Side-chain requirements of a nanobody against a Micromonospora BON domain

A binder that covers a partly charged surface must compensate for the water it displaces. The site studied here, on a BON domain-containing protein from Micromonospora, posed this problem in a small space: leucine, tryptophan and glycine lay among charged helical side chains, next to a loop with exposed backbone groups. A nanobody (VHH) had to cover the nonpolar parts while leaving the polar groups either solvated or paired. All structures and outcomes below were computed, so the verdicts reflect predicted interface quality and not measured affinity.

Target sequence: MVLPWPFPDDDARPSEPSPTPPGNDDRRIAAEVTQRLNGNRLTRRQRIVVEVQNRVVILGGTVESPDVRLTAGELAWGVHGVADVCNTLRLTNRQRPRR

Starting nanobody: QVQLVESGGGLVQPGGSLRLSCAASGSISSFRLVGWYRQAPGEQRESVASMLGSGIKLYADSVKGRFTISRDNAKNTVALQMNSLKPEDTAVYYCHARRRVGGRNEEYWGQGTQVTVSS

Computed backbone of the complex, before any changes:
């Protein structure tokens, strides 16, 4: 559901009788998170693995900087319907000195 | 508690431009993500553009290079500049904001503004 107004667009309107297996929202969320990560210049060049379970997004892999890690988490969290983000991204040993 | 109100929609010819604005009645700086979704008749709603509290922007592939999201914290507004509009951009556009308060996610939506791209 898009929240305060009912613009039940994607999945919102499979009405009441919709049997909602756990993977249904999860698949949409995973696709949208992946699209956001690929569309953002900070995150698209990173090897980020996206898994979603029970509307919790799990981010894995390594990234170049704390800013990329934070950005990836926020992009994932911003997807409609996400309950939480488990950001397990690791930094690549600071191989680039901050300048 | 926060209301979002869109404006700036209308009818425009292909190739034209429009600027949408979303005014918030509360502090928009408290939101970790603001952005725009759109829904065409008979279609599912889709994310168009978003901006993180840090200022990082993201766009759907279908609009990148043509749309630009921006934010004015002093005026409590979020804007979407839409250039090179195409008929497939015709939709109701909705302002969207999310924040996390006390471990809970809060989401707010505007009521929508119609954008029609037609010759």
């Amino acid at each position: 559901m898009v929240l305060p107004w009912p613009f039940p667009d994607d999945d919102a309107r499979p009405s009441e009788p919709s049997p909602t297996p756990p993977g249904n929202d999860d698949r949409r969320i995973a696709a949208e998170v992946t699209q956001r990560l690929n569309g953002n210049r900070l995150t698209r060049r990173q090897r980020i693995v996206v898994e979603v379970q029970n509307r919790v997004v799990i981010l894995g892999g390594t990234v170049e900087s704390p800013d990329v890690r934070l950005t990836a988490g926020e992009l994932a969290w911003g997807v409609h319907g996400v309950a939480d983000v488990c950001n397990t991204l690791r930094l690549t040993n600071r191989q680039r000195p901050r300048r | 508690q926060v209301q979002l109100v869109e404006s700036g929609g209308g009818l425009v010819q292909p190739g034209g431009s429009l600027r949408l604005s979303c005014a918030a009645s509360g502090s928009i700086s408290s939101f970790r993500l603001v952005g725009w979704y759109r829904q065409a008749p008979g279609e599912q709603r889709e994310s168009v553009a978003s901006m993180l509290g840090s200022g990082i922007k993201l766009y759907a592939d279908s609009v990148k290079g043509r749309f630009t999201i921006s934010r004015d914290n002093a005026k409590n507004t979020v804007a979407l500049q839409m250039n090179s509009l195409k008929p497939e951009d015709t939709a109701v556009y909705y302002c969207h904001a999310r924040r996390r308060v006390g471990g809970r996610n809060e989401e707010y939506w505007g009521q929508g503004t119609q954008v029609t791209v037609s010759s």

Residues were numbered sequentially along each chain, without an antibody numbering scheme. Every mutation was made in the nanobody, and each variant was compared with the working design, the best obtained up to that point.

1. The mutation S50Y replaced a CDR2 serine that only grazed target R36. Predicted binding was greatly reduced, and the variant could not be placed on the target with confidence. A tyrosine ring was probably too large for the space beside the arginine.

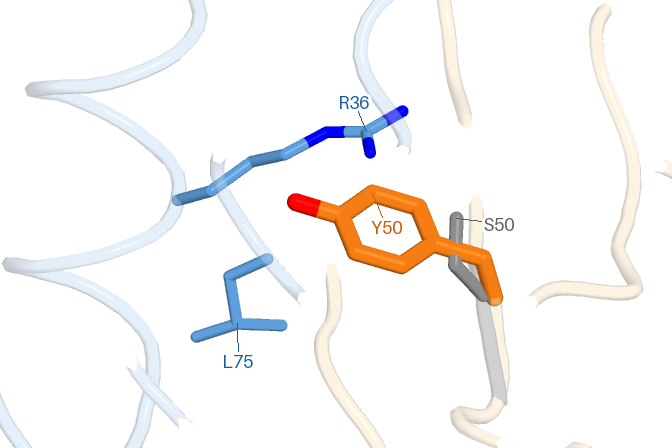
S50Y near target R36 and L75, with the variant laid onto the earlier pose; in the close-ups the old side chain is gray, the new one orange and the target's residues blue. The close-ups each come from a single predicted structure, whose polar contacts are dashed; the text goes by what most predictions agree on, which may be fewer bonds.

2. N105L and E107F were introduced together in CDR3. N105 had packed against target W77 and hydrogen-bonded to it and to the backbone of target V82 and A83, while E107 had hydrogen-bonded to target H80. The variant scored far below the working design, with no reliable binding mode. Neither nonpolar side chain could form those bonds, although the share of each in the loss was unresolved.

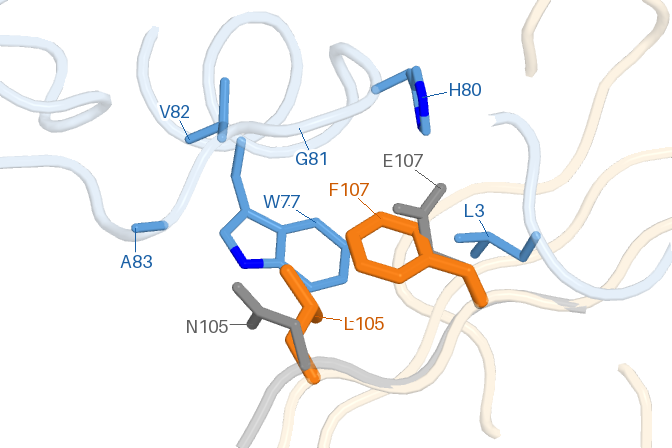
N105L and E107F laid onto the earlier pose, with target W77, H80, V82 and A83.

3. I56A shortened a CDR2 residue that rested on target T71. It was paired with R98K in CDR3, where the arginine had packed on target W77 and G78 and hydrogen-bonded to the backbone of target W77 and V82. Predicted binding was essentially unchanged, and neither mutation was kept. In a shifted pose, A56 made no consistent contact, while K98 still packed on target W77 and bonded to the backbone of target W77, V79 and V82. Lysine apparently served as another long, cationic donor to backbone carbonyls.

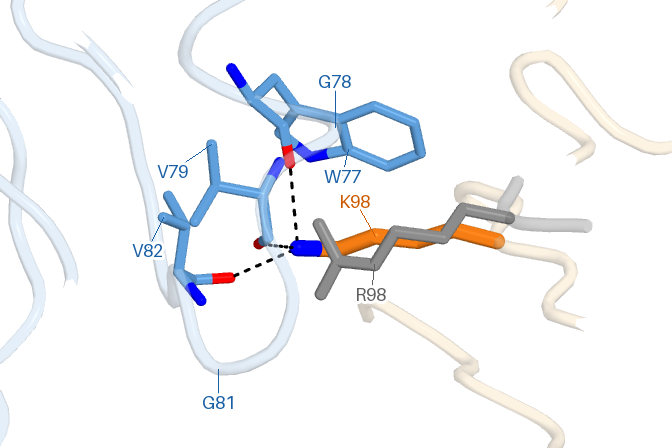
R98K with target W77, G78, V79 and V82.

4. In CDR1, R32I replaced an arginine that lay against target W77. This mutation was expected to reduce affinity sharply, and no dependable pose emerged. Arginine can lay its long chain and flat, charged end across an indole ring, an arrangement that a short, branched side chain probably could not reproduce.

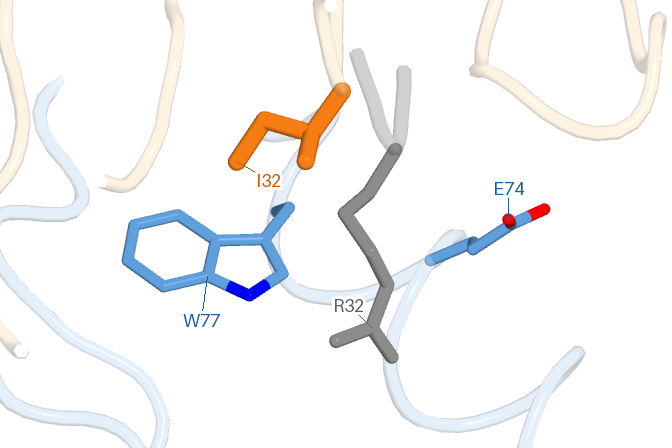
R32I with target E74 and W77.

5. R32V put valine at the same position beside target W77. Predicted binding fell far below that of the working design, again without a credible pose. Taken with the isoleucine result, this suggested that hydrophobicity was no substitute for the reach or charge of arginine.

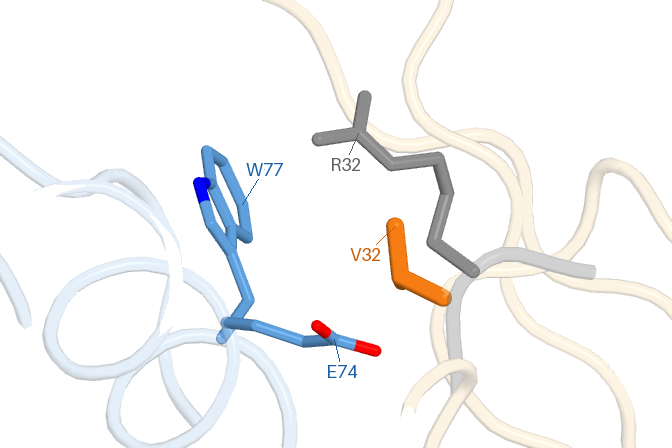
R32V with target E74 and W77.

6. E107D removed a methylene group from the CDR3 glutamate that hydrogen-bonded to target H80. The variant scored far lower, and its placement on the target was uncertain. Because the charge was retained, the likely difficulty was the distance or angle at which the carboxylate met the target loop.

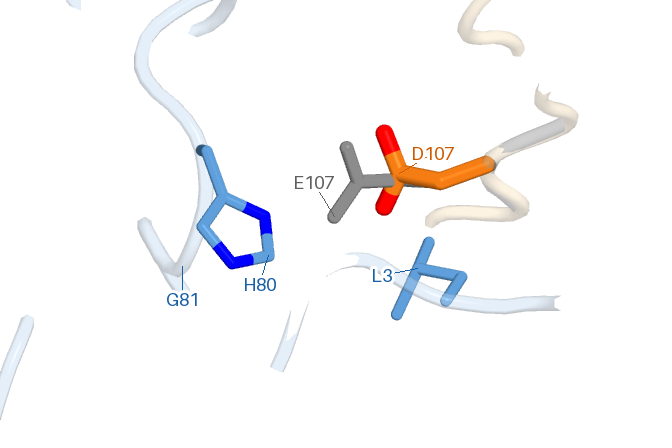
E107D laid onto the earlier pose, with target H80 and G81.

7. R98Q exchanged the arginine that packed on target W77 and G78, and bonded to the nearby backbone, for a neutral amide. A large reduction in predicted binding followed, with no well-defined complex. Glutamine can donate hydrogen bonds, but it lacks the length and positive charge shared by arginine and lysine. Both properties plausibly mattered here, where carbonyls emerged from the end of a target helix.

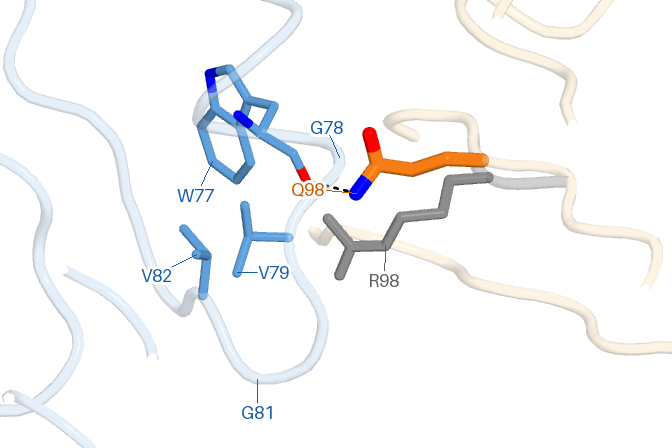
R98Q with target W77, G78, V79 and V82.

8. L52K and L58V altered CDR2 leucines that had packed on target E74 and L75, and on target R36 and L75, respectively. Together they were expected to reduce affinity greatly, and the complex was not confidently modelled. Lysine might have paired with target E74, but it also brought a charge next to target L75, while valine offered less reach. Either change could have been responsible.

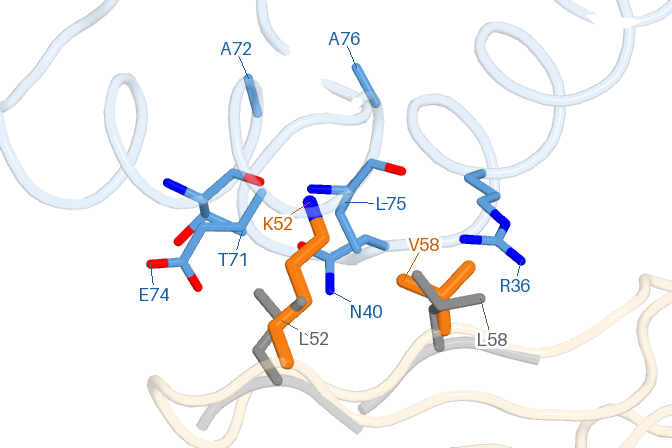
L52K and L58V laid onto the earlier pose, with target R36, E74 and L75.

9. N105K lengthened, and added a charge to, the CDR3 residue that contacted target W77 and the backbone of target V82 and A83. The variant ranked far below the working design and had no convincing pose. An asparagine amide both donates and accepts hydrogen bonds at short range, whereas lysine only donates and probably overshot these partners.

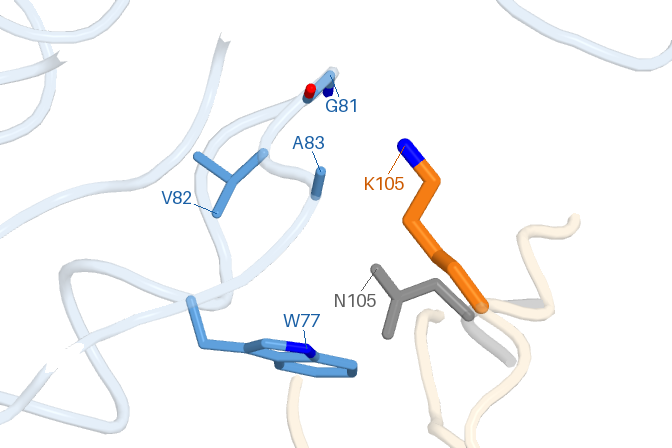
N105K laid onto the earlier pose, with target W77, V82 and A83.

10. I56L was combined with L58D in CDR2, where I56 had touched target T71 and L58 had packed on target R36 and L75. Predicted binding was greatly improved, and this variant became the working design. The pose shifted, with L56 still on target T71 and D58 still against target R36 and L75. A carboxylate beside the arginine offered a plausible electrostatic explanation, but the effect could not be separated from that of the reshaped side chain at position 56.

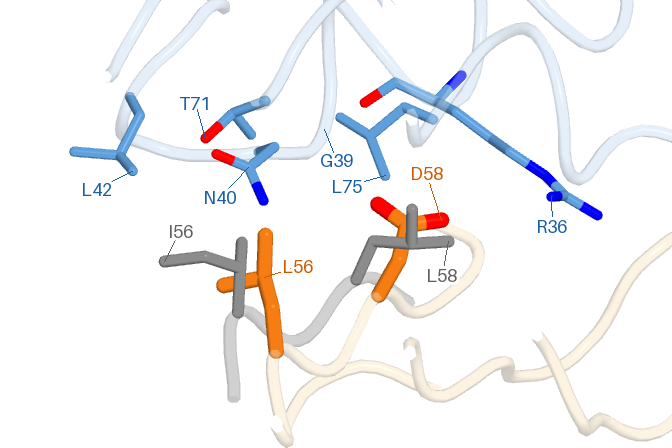
I56L and L58D with target R36, T71 and L75.

11. S54P replaced a CDR2 serine with no persistent target contact, and N105Q extended the amide that met target W77, V82 and A83. This pair scored below the working design. P54 also made no lasting contact. Q105 kept the interactions with target W77 and the A83 backbone and added packing on A83, but lost the bond to the target V82 backbone; nanobody L52 newly touched target W77. The longer amide may have fitted less precisely, or proline may have strained CDR2.

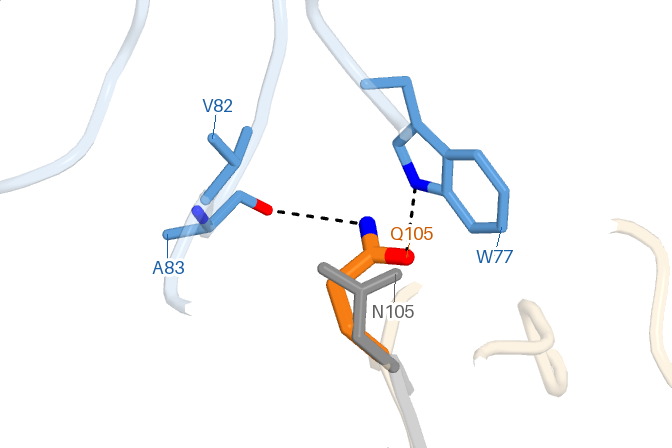
N105Q with target W77, V82 and A83.

12. S50Q enlarged the serine at the edge of target R36, while L56S replaced the leucine resting on target T71. Predicted binding was reduced. Q50 packed against and hydrogen-bonded to target R36, but S56 left target T71 and only brushed target N40, and framework K64 lost its packing on target G39. The new hydrogen bond may not have repaid the lost packing, although glutamine could itself have crowded position 50.

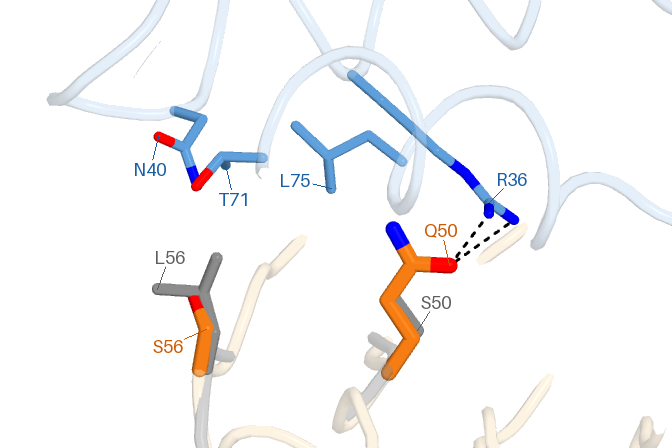
S50Q and L56S with target R36, N40, T71 and L75.

13. L52F introduced an aromatic ring in place of a CDR2 leucine that, in the current pose, packed only on target E74. The mutation was expected to enhance affinity and was carried into the working design. F52 spread across target E74, L75 and G78, probably filling the shallow space left by the glycine. Nanobody S50 and S54 gained hydrogen bonds to target R36 and E74, respectively, and L56 reached target L75. In exchange, nanobody Y37 lost its bond to target R36, and K64 and R98 lost their packing on target G39 and G78, respectively.

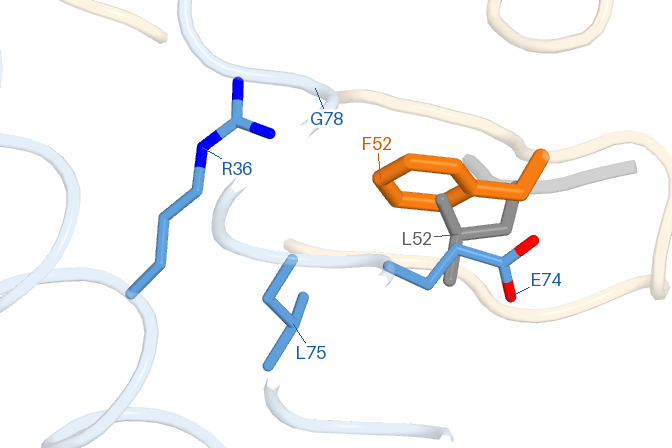
L52F with target R36, E74, L75 and G78.

14. R98V placed a small, branched residue where arginine had packed on target W77 and bonded to the backbone of target W77 and V82. The variant scored far below the working design, and no trustworthy pose was found. Valine has no side-chain donor, so the loss was consistent with a need to pair those carbonyls.

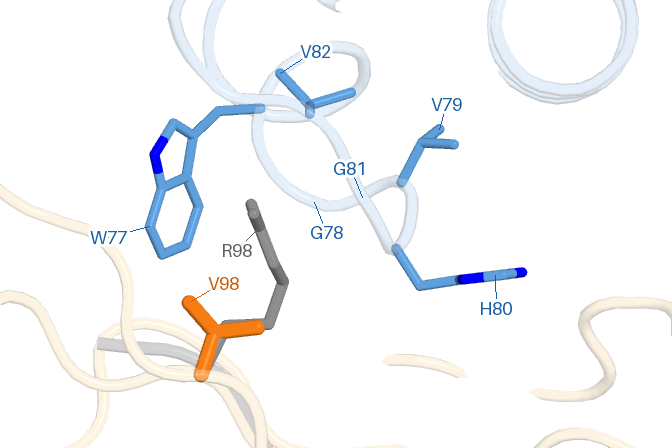
R98V laid onto the earlier pose, with target W77, G78 and V82.

15. F52N and D58W were made together. F52 had covered target E74, L75 and G78, while D58 had packed on target R36 and L75 and, in this working design, formed a salt bridge with the arginine. Predicted binding was severely reduced, leaving the binding mode undetermined. The pair removed both a broad nonpolar contact and a complementary charge, and either loss might have sufficed.

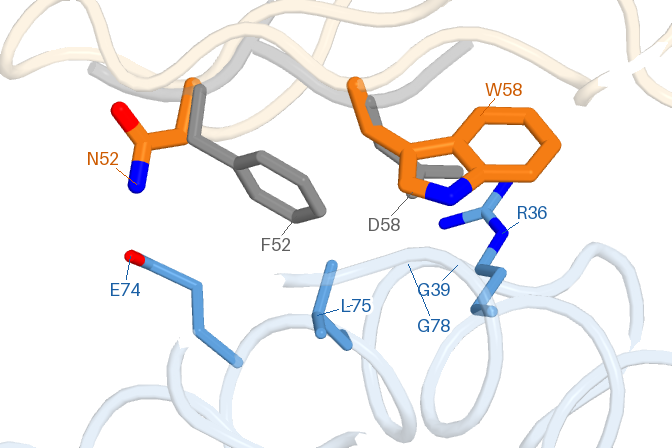
F52N and D58W laid onto the earlier pose, with target R36, E74, L75 and G78.

16. L33Y and L56F enlarged a CDR1 leucine on target G78 and a CDR2 leucine on target T71, E74 and L75. The result was a large drop in predicted binding. Y33 packed on target W77 and G78, and F56 kept target T71 and L75 but lost E74. Nanobody Y37, D58 and R98 gained contacts with target R36, N40 and G78, respectively. However, F52 left target G78, and S50 and S54 lost their hydrogen bonds. One or both rings may have disturbed the close fit of CDR2.

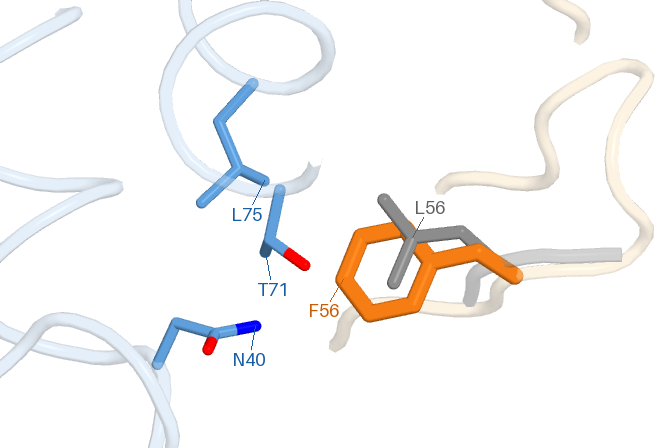
L56F with target N40, T71 and L75, with the earlier binder laid onto the new pose.

17. R98V was paired with R99I in CDR3. R98 had engaged target W77 and the backbone of target W77 and V82, whereas R99 had only skimmed the tryptophan. The variant scored far lower than the working design and could not be positioned reliably. Since R98V alone had done the same, the result showed only that R99I did not rescue it.

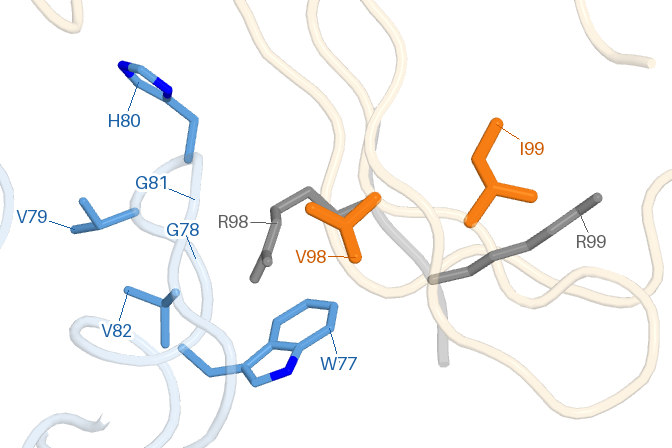
R98V and R99I laid onto the earlier pose, with target W77, G78 and V82.

The best design overall was variant 13, which carried L52F, I56L and L58D. Its interface was modelled with confidence, and its predicted binding was greatly improved over the starting nanobody.

Final nanobody: QVQLVESGGGLVQPGGSLRLSCAASGSISSFRLVGWYRQAPGEQRESVASMFGSGLKDYADSVKGRFTISRDNAKNTVALQMNSLKPEDTAVYYCHARRRVGGRNEEYWGQGTQVTVSS

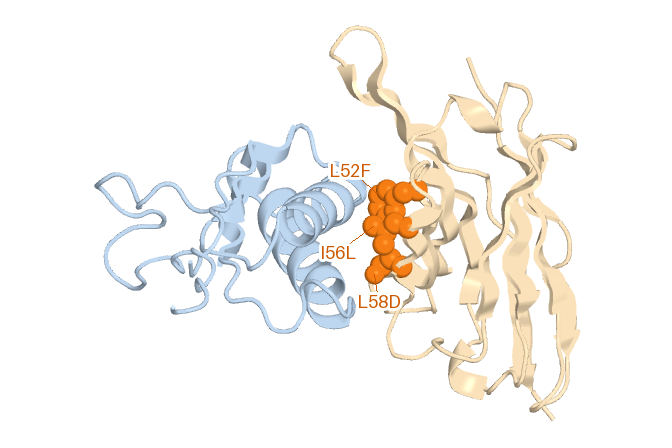
The whole final complex, with the target in pale blue, the nanobody in pale orange and the side chains that differ from the start as orange spheres.

On the helical part of the site, the predictions favored an aromatic ring at nanobody position 52 over target E74, L75 and G78. They also favored leucine at 56, along target T71 and L75, together with aspartate at 58, opposite target R36. Serine at 50 left room to hydrogen-bond to that arginine. Tyrosine at 50 was disfavored, as were rings at 33 and 56 in combination.

Around target W77 and the following loop, the predictions favored the original polar residues: arginine at nanobody position 32 against the indole, a long cationic donor at 98 for the backbone carbonyls, a compact asparagine at 105, and glutamate at 107 beside target H80. Framework Y37 and W109 and CDR3 H96 also packed on that histidine, but were never varied. The changes to avoid here were those that shortened these polar side chains, lengthened the asparagine, or traded their charges and hydrogen-bonding groups for nonpolar surface.